# Binding the loops of high-potential iron-sulfur protein

An isoleucine in a loop near the C terminus marks this site on the target, a high-potential iron-sulfur protein from Pseudomonadota. The starting design, an 85-residue minibinder, lays its strands across that side chain and the lysines nearby. All structures and binding effects described here come from computation, and none has been measured.

Target sequence: MKPSRRIWLKNVAAGLAAAPWLARSAFAQAKASKEAMKYQDQPKDGQRCDTCTQFDPGAKPGAQGTCKVVDGPISPSGWCIAYVKKS

Starting binder: SSSSYSNENVTVEVKKIEDDGDTFIKITITKKNGDIIVAAVPLGPEPEAITVVHNGKTYEIEVDPDGTAKIKGDDFTVTLKVDDS

Folding the sequences together gives this model.
């Protein structure tokens, strides 16, 4: 006996009832803390933020910038565990 | 050690990273359009799940204690396990 479409739709409808954007999106938007990502203001093994794919530089050379992964101001000579070298 | 998956639209790499006694699973998603999404998930006794939003697209990452990572994007779903000895 195959499951009826009514049973399937009943389950789908129950999943659709008043499930407005639970805090899932707010959780998904947060960057990780510097502590959680092992951030440091100095390079590690020759790796540094200004050679990382995730670094967005500040307004001037050498200024603090931002990172797509780690929250807060980021030193271009810093490092964290999420480092990925530009090709 | 690392493990990777590729198709015509995406490459996903998973790498185990040790730092000061802590273990992380680092996930790098490289899209055909040049987007690079990076996440580092701590490896512990409980499963971890995170969601990353990049350029309006959502990526869901689940990591189990054994180092298995499940990565889901709009047009792909892949499960990868990092080599360990």
């Amino acid at each position: 006996m195959k499951p009826s479409r009514r049973i399937w739709l009943k389950n789908v409808a129950a999943g659709l009832a008043a499930a407005p954007w639970l805090a899932r999106s707010a959780f998904a938007q947060a960057k990780a803390s510097k502590e959680a990502m092992k951030y440091q203001d100095q390079p590690k093994d020759g790796q540094r933020c200004d050679t990382c794919t995730q670094f967005d530089p500040g307004a001037k050379p050498g200024a603090q910038g931002t990172c797509k992964v780690v929250d807060g101001p980021i030193s271009p000579s810093g490092w964290c565990i999420a480092y990925v070298k530009k090709s | 050690s690392s493990s990777s998956y590729s198709n015509e639209n995406v490459t996903v790499e998973v790498k185990k990273i040790e730092d000061d006694g802590d273990t992380f699973i680092k996930i790098t998603i490289t899209k055909k359009n040049g987007d690079i999404i990076v996440a580092a998930v701590p490896l512990g006794p409980e499963p971890e799940a995170i969601t990353v939003v990049h350029n309006g697209k959502t990526y869901e990452i689940e990591v189990d204690p054994d180092g298995t990572a499940k990565i889901k994007g709009d047009d792909f779903t892949v499960t990868l396990k990092v080599d360990d000895s």

Each design applies several swaps to the current lead, initially the starting binder, and is compared with it. Residues belong to the binder unless marked as the target's.

## The patch around target Ile81 and Lys38

Phe24Pro + Ala49Glu + Ile50Met + Val53Ala replaces a ring resting on target Lys38 and Ile81, plus residues that graze target Phe27 and Ala28. It is predicted to weaken binding sharply. No reliable complex emerges, perhaps because proline both removes the ring and disrupts its strand.

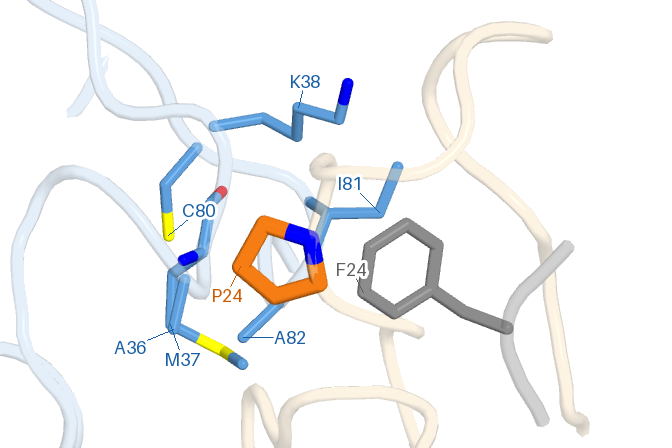
Phe24Pro overlaid on the earlier pose near target Lys38 and Ile81, with the old side chain gray, the new one orange and target residues blue. Here and below, any dashes link polar atoms that lie close in one sampled model; the text goes by what most predictions agree on, which may be fewer bonds.

In Asp22Gln + Phe24Arg + Thr51Asp + Glu60Ile, the same ring changes along with Asp22, a salt-bridge partner of target Lys38, and residues near target Ala28 and Arg24. This is expected to hurt badly. The binder's placement becomes uncertain; losing an acid and adding arginine beside a lysine could cause repulsion.

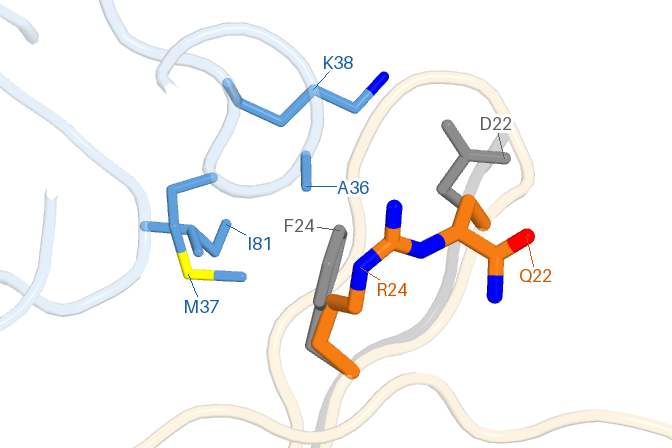
Phe24Arg and Asp22Gln overlaid near target Lys38 and Ile81.

Ile17Ala + Phe24Lys + Val38Ala + Ile50Phe alters the cover that Ile17 and Phe24 give target Ile81, and also Val38, which sits against target Gln54, Ala82 and Val84. Binding is predicted to weaken greatly. There is no dependable pose, plausibly because much of the central nonpolar surface is gone.

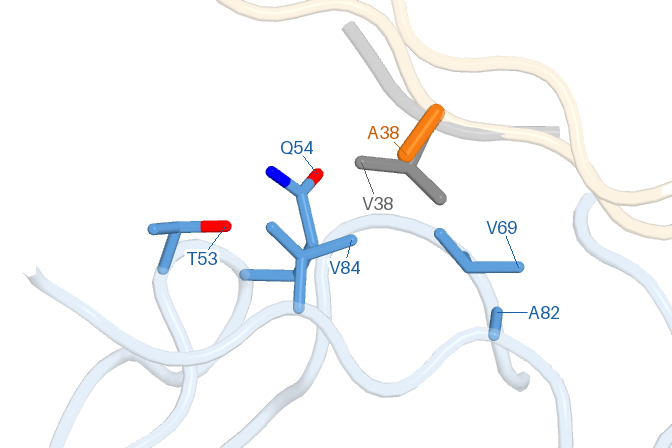
Val38Ala overlaid among target Gln54, Ala82 and Val84.

Phe24Val + Ile36Asn + Thr51Tyr + His54Gln pairs another ring swap with changes farther out: Ile36 contacts target Thr53 and Gln54, and His54 meets target Lys68. The set is expected to hurt severely. It yields no convincing complex, and valine may be too short to replace the ring.

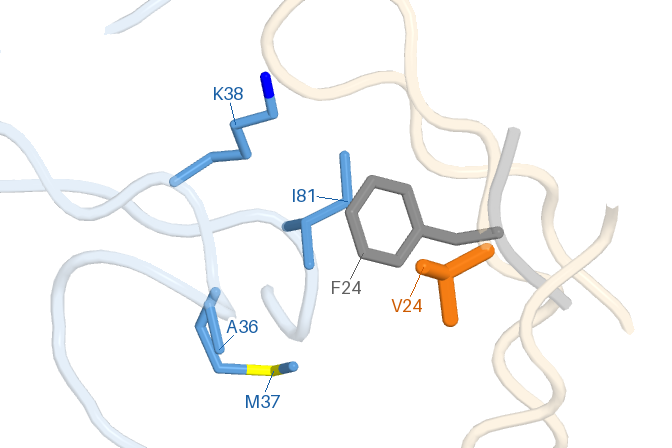
Phe24Val overlaid beside target Lys38 and Ile81.

Asp19Asn + Asp20His + Ile36Lys + Ala40Glu includes Asp19, which forms salt bridges with target Lys38 and Lys44, and Ala40, which touches target Met37. It is predicted to weaken binding substantially. The pose is unresolved, possibly because the lysines lose a partner while charges enter nonpolar contacts.

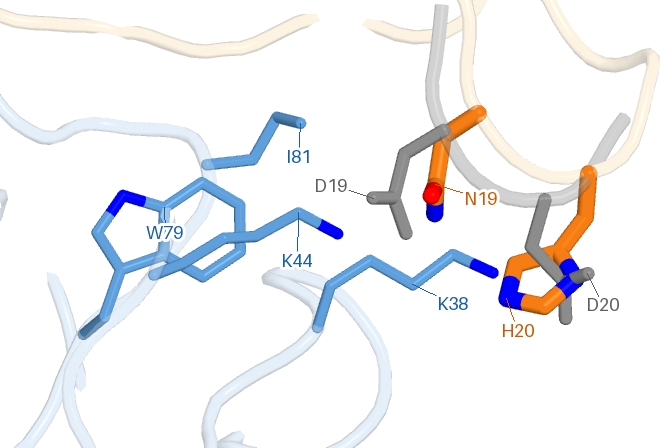
Asp19Asn and Asp20His overlaid near target Lys38 and Lys44.

Ile17Val + Phe24Tyr + Thr51Leu + Glu60Asp changes side chains lying on target Ile81 and Ala28, and one brushing target Arg24. This design is expected to hurt a great deal. The binder docks differently: Tyr24 keeps the ring's partners, but Val17 moves to target Trp79 and Leu51 to target Met37. Even fairly conservative swaps seem able to disturb the fit.

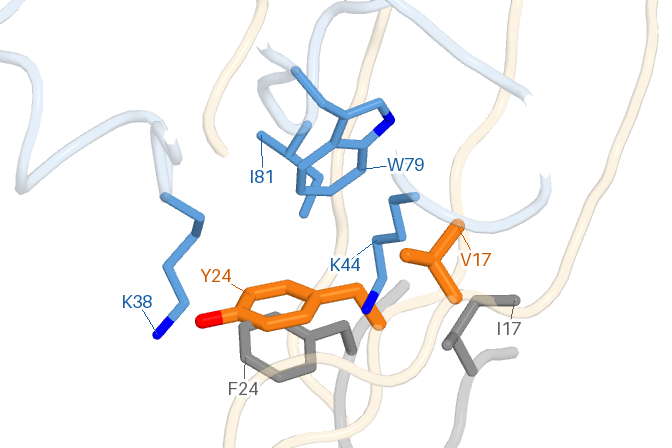
Phe24Tyr and Ile17Val with target Lys38, Trp79 and Ile81.

## The surface around target Ala82 and Val84

Asp22Thr + Lys26Leu + Ile36Glu + His54Tyr takes in Lys26, which hydrogen-bonds to the backbone of target Ile81 and Tyr83 and leans on target Ala82. Binding is predicted to weaken steeply. No trustworthy pose remains, and leucine's inability to make those side-chain hydrogen bonds is a likely contributor.

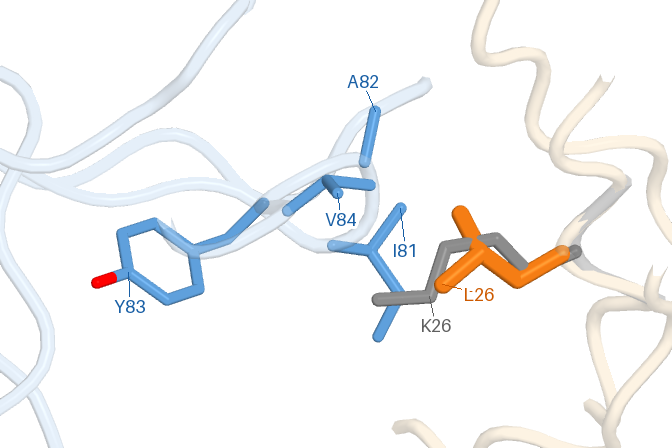
Lys26Leu overlaid along target Ile81, Ala82 and Tyr83.

Ile36Val + Ile50Phe + Thr51Ile + Val53Thr changes the residue on target Thr53 and a stretch facing target Phe27 and Ala28. Predicted binding is essentially unchanged. In a shifted pose, Val36 retains the packing and the backbone hydrogen bond to target Gln54, while Ala40 reaches target Ala82. Valine, branched like isoleucine, appears an adequate substitute, but the current lead stays.

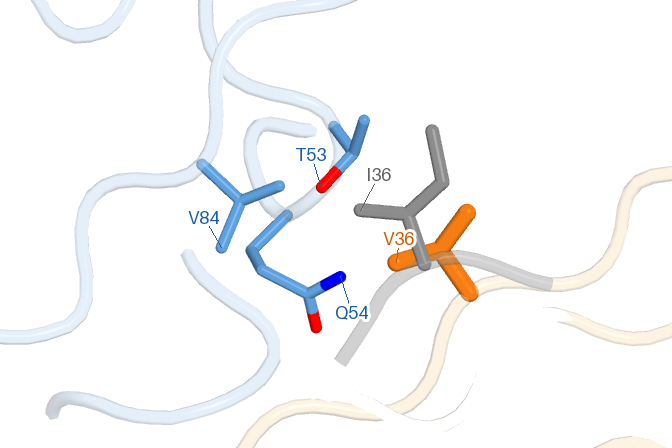
Ile36Val beside target Thr53, Gln54 and Val84.

Asp20Ala + Phe24His + Ala49Val + His54Tyr exchanges the rings on target Ile81 and Lys68, along with residues skimming target Lys38 and Phe27. It is expected to hurt. The binder shifts, and His24 keeps target Ile81 and hydrogen-bonds to the backbone of target Ala36. That may not repay its lost packing against target Lys38.

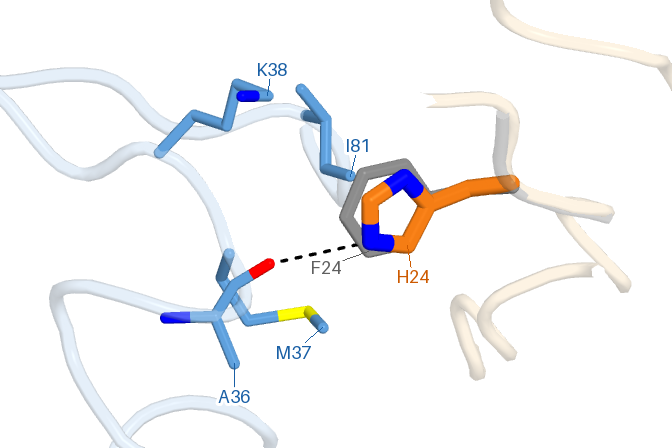
Phe24His with target Ala36, Lys38 and Ile81.

With Lys26Tyr + Val38Ile + Val53Phe + Glu60Asp, the side chains at 26 and 38 that meet target Ala82 change together. The combination is predicted to weaken binding heavily. No credible arrangement is found; bulkier residues may crowd the loop just as the lysine's hydrogen bonds disappear.

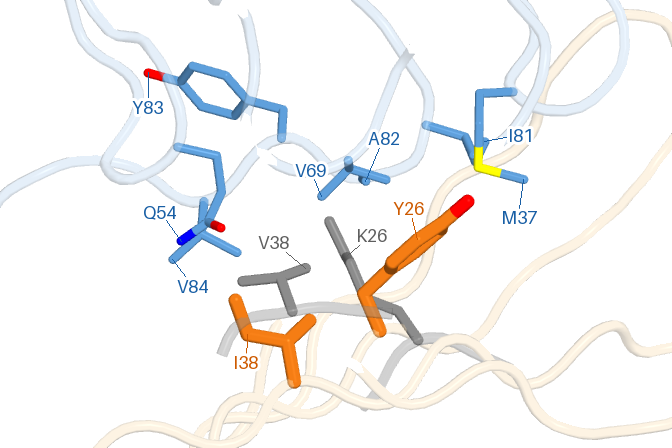
Val38Ile and Lys26Tyr overlaid near target Ala82, Tyr83 and Val84.

Asp19Glu + Val38Ala + Thr51Asn + Glu60Asp lengthens the acid bridging target Lys38 and Lys44 and shortens the valine on target Ala82. This is expected to hurt considerably. Glu19 keeps a salt bridge only to target Lys44, Ala38 leaves target Ala82, and Ile36 loses its backbone hydrogen bond. Side-chain length probably matters here.

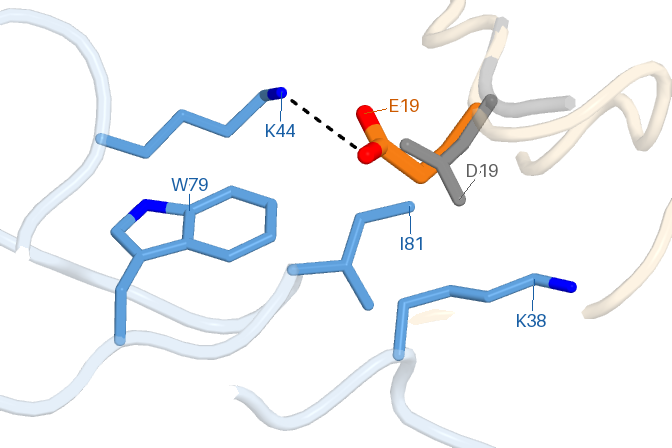
Asp19Glu among target Lys38, Lys44, Trp79 and Ile81.

In Glu18Asp + Thr28Ile + Val53Gln + Thr58Ser, Thr28 starts against target Val84, Val53 grazes target Ala28, and the others lack steady contacts. The design is predicted to strengthen binding and becomes the current lead, carrying all four swaps forward. The pose shifts, Asp22 stops packing against target Lys38, and only Ile28 among the new residues holds a contact, still with target Val84. Isoleucine plausibly suits that nonpolar partner better, though its effect is not isolated.

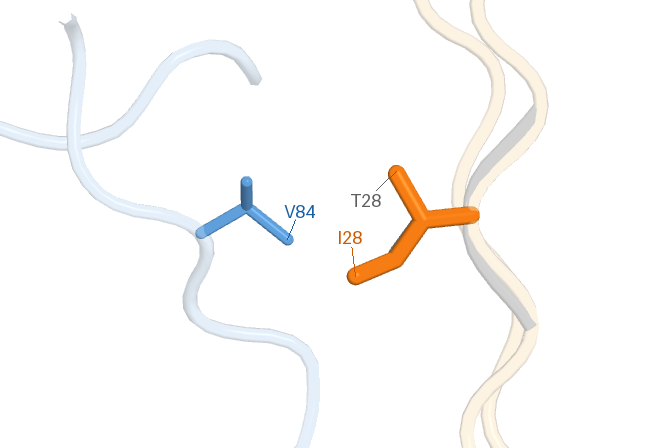
Thr28Ile against target Val84.

## The contact with target Met37 and the rim

Ile36Pro + Ala40Gly + Lys70Thr + Thr77Val involves Ile36 on target Thr53, Ala40 now on target Met37 and Ala82, and positions outside the interface. It is expected to hurt greatly. Pro36 preserves its contacts, but Gly40 only brushes target Met37. The missing methyl group, or a strand destabilized by proline and glycine, could be responsible.

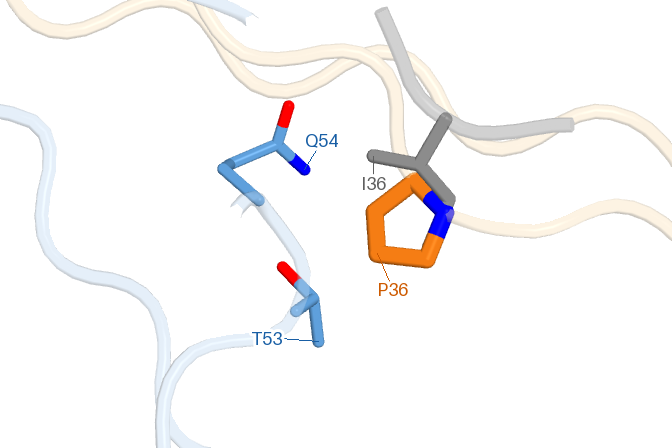
Ile36Pro beside target Thr53 and Gln54.

Lys26His + Ala40Ser + Glu60Met + Asp75Ser changes the backbone-binding lysine, the same alanine, and Glu60, now against target Leu22; Asp75 has no lasting contact. Binding is predicted to weaken drastically. The binder cannot be placed reliably, perhaps because histidine lacks lysine's reach and dependable charge.

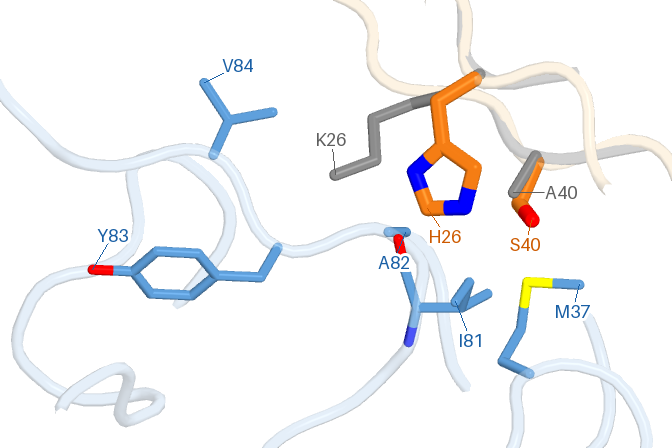
Lys26His and Ala40Ser overlaid near target Met37, Ile81 and Tyr83.

Tyr5Asp + Val41Tyr + Thr77Glu + Thr79Glu replaces residues with no stable hold on the target. It is expected to hurt. The pose shifts, and the new acids lightly touch the target's N-terminal stretch from Arg6 to Leu9. These contacts do not explain the loss.

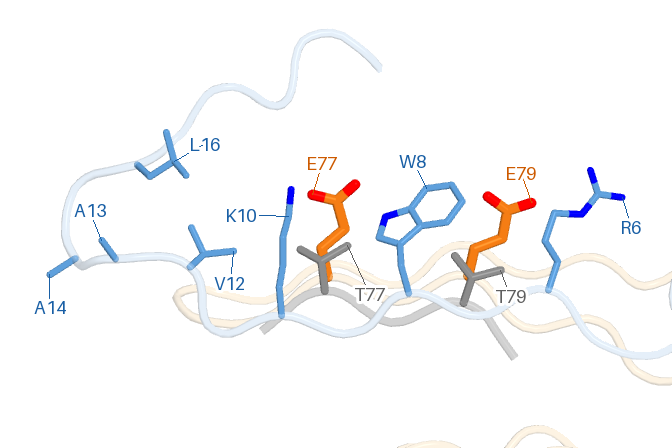
Thr77Glu and Thr79Glu with target Arg6, Trp8 and Lys10.

Tyr5Phe + Val38Ile + Ala40Ser + Lys70Arg combines swaps off the interface with swaps at Val38 and Ala40, which share target Ala82. It is predicted to weaken binding by a wide margin. No clear pose results, suggesting little tolerance here for extra bulk or polarity.

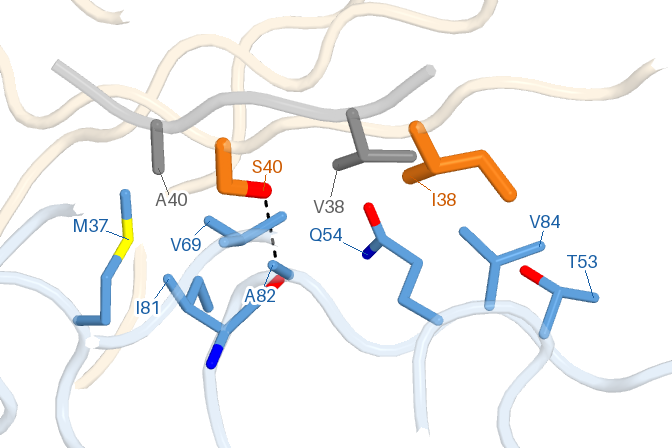
Val38Ile and Ala40Ser near target Met37, Gln54 and Ala82.

Lys16Arg + Glu48Val + Ile50Gln + Ala69Val changes positions that have no persistent target contact in the current lead. This is expected to help, and all four swaps pass into the new current lead. The pose shifts, but none of the new residues gains a steady contact, so the interface offers no direct explanation. Valine's preference for strands might stabilize the binder.

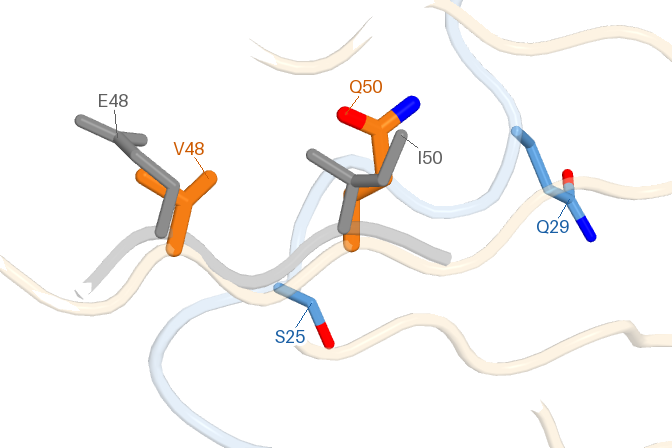
Ile50Gln and Glu48Val with target Ser25 and Gln29.

Ile28Thr + Val48Glu + Gln50Phe + Gln53Val replaces Ile28 on target Val84 and Gln53, which now rests on target Gln29, plus noncontacting residues. Binding is predicted to weaken sharply. Thr28 only skims target Val84, and Val53 trades target Gln29 for a faint touch on target Ala28. Looser packing at these spots is a plausible cause.

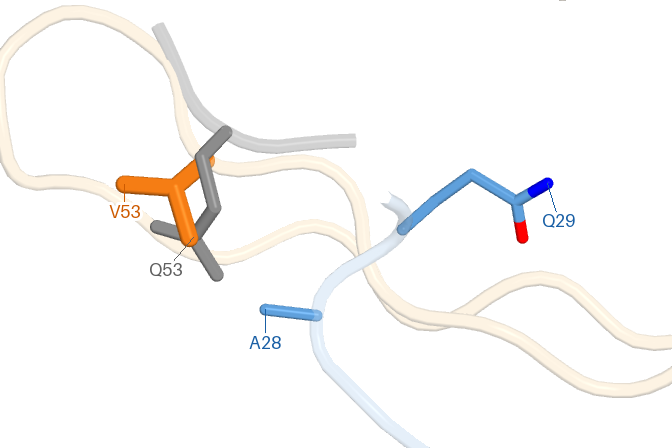
Gln53Val beside target Ala28 and Gln29.

## The whole interface

The best design is the starting binder with Glu18Asp + Thr28Ile + Val53Gln + Thr58Ser and Lys16Arg + Glu48Val + Ile50Gln + Ala69Val. It is predicted to bind far better than the start, with a confidently modelled interface.

Final binder: SSSSYSNENVTVEVKRIDDDGDTFIKIIITKKNGDIIVAAVPLGPEPVAQTVQHNGKSYEIEVDPDGTVKIKGDDFTVTLKVDDS

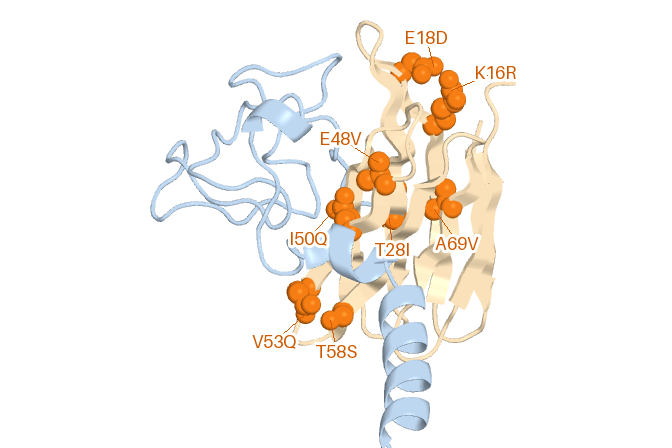
The final complex, with the target pale blue, the binder pale orange and side chains that differ from the start as orange spheres.

The predictions favor nonpolar cover for target Ile81 from Ile17 and Phe24, bordered by short acids: Asp19 for target Lys38 and Lys44, and Asp22 for target Lys38. They also favor a long hydrogen-bond donor, Lys26, for the target loop's backbone. On the next strand, the preferred residues are isoleucine or valine at 36, valine at 38 and alanine at 40. Ile28 against target Val84 and Gln53 against target Gln29 accompany the best result.

Because swaps always come in groups, each preference is an inference. The predictions argue against replacing Phe24 or Lys26, neutralizing the acids, resizing Val38, or putting polar or strand-breaking residues at 36 and 40.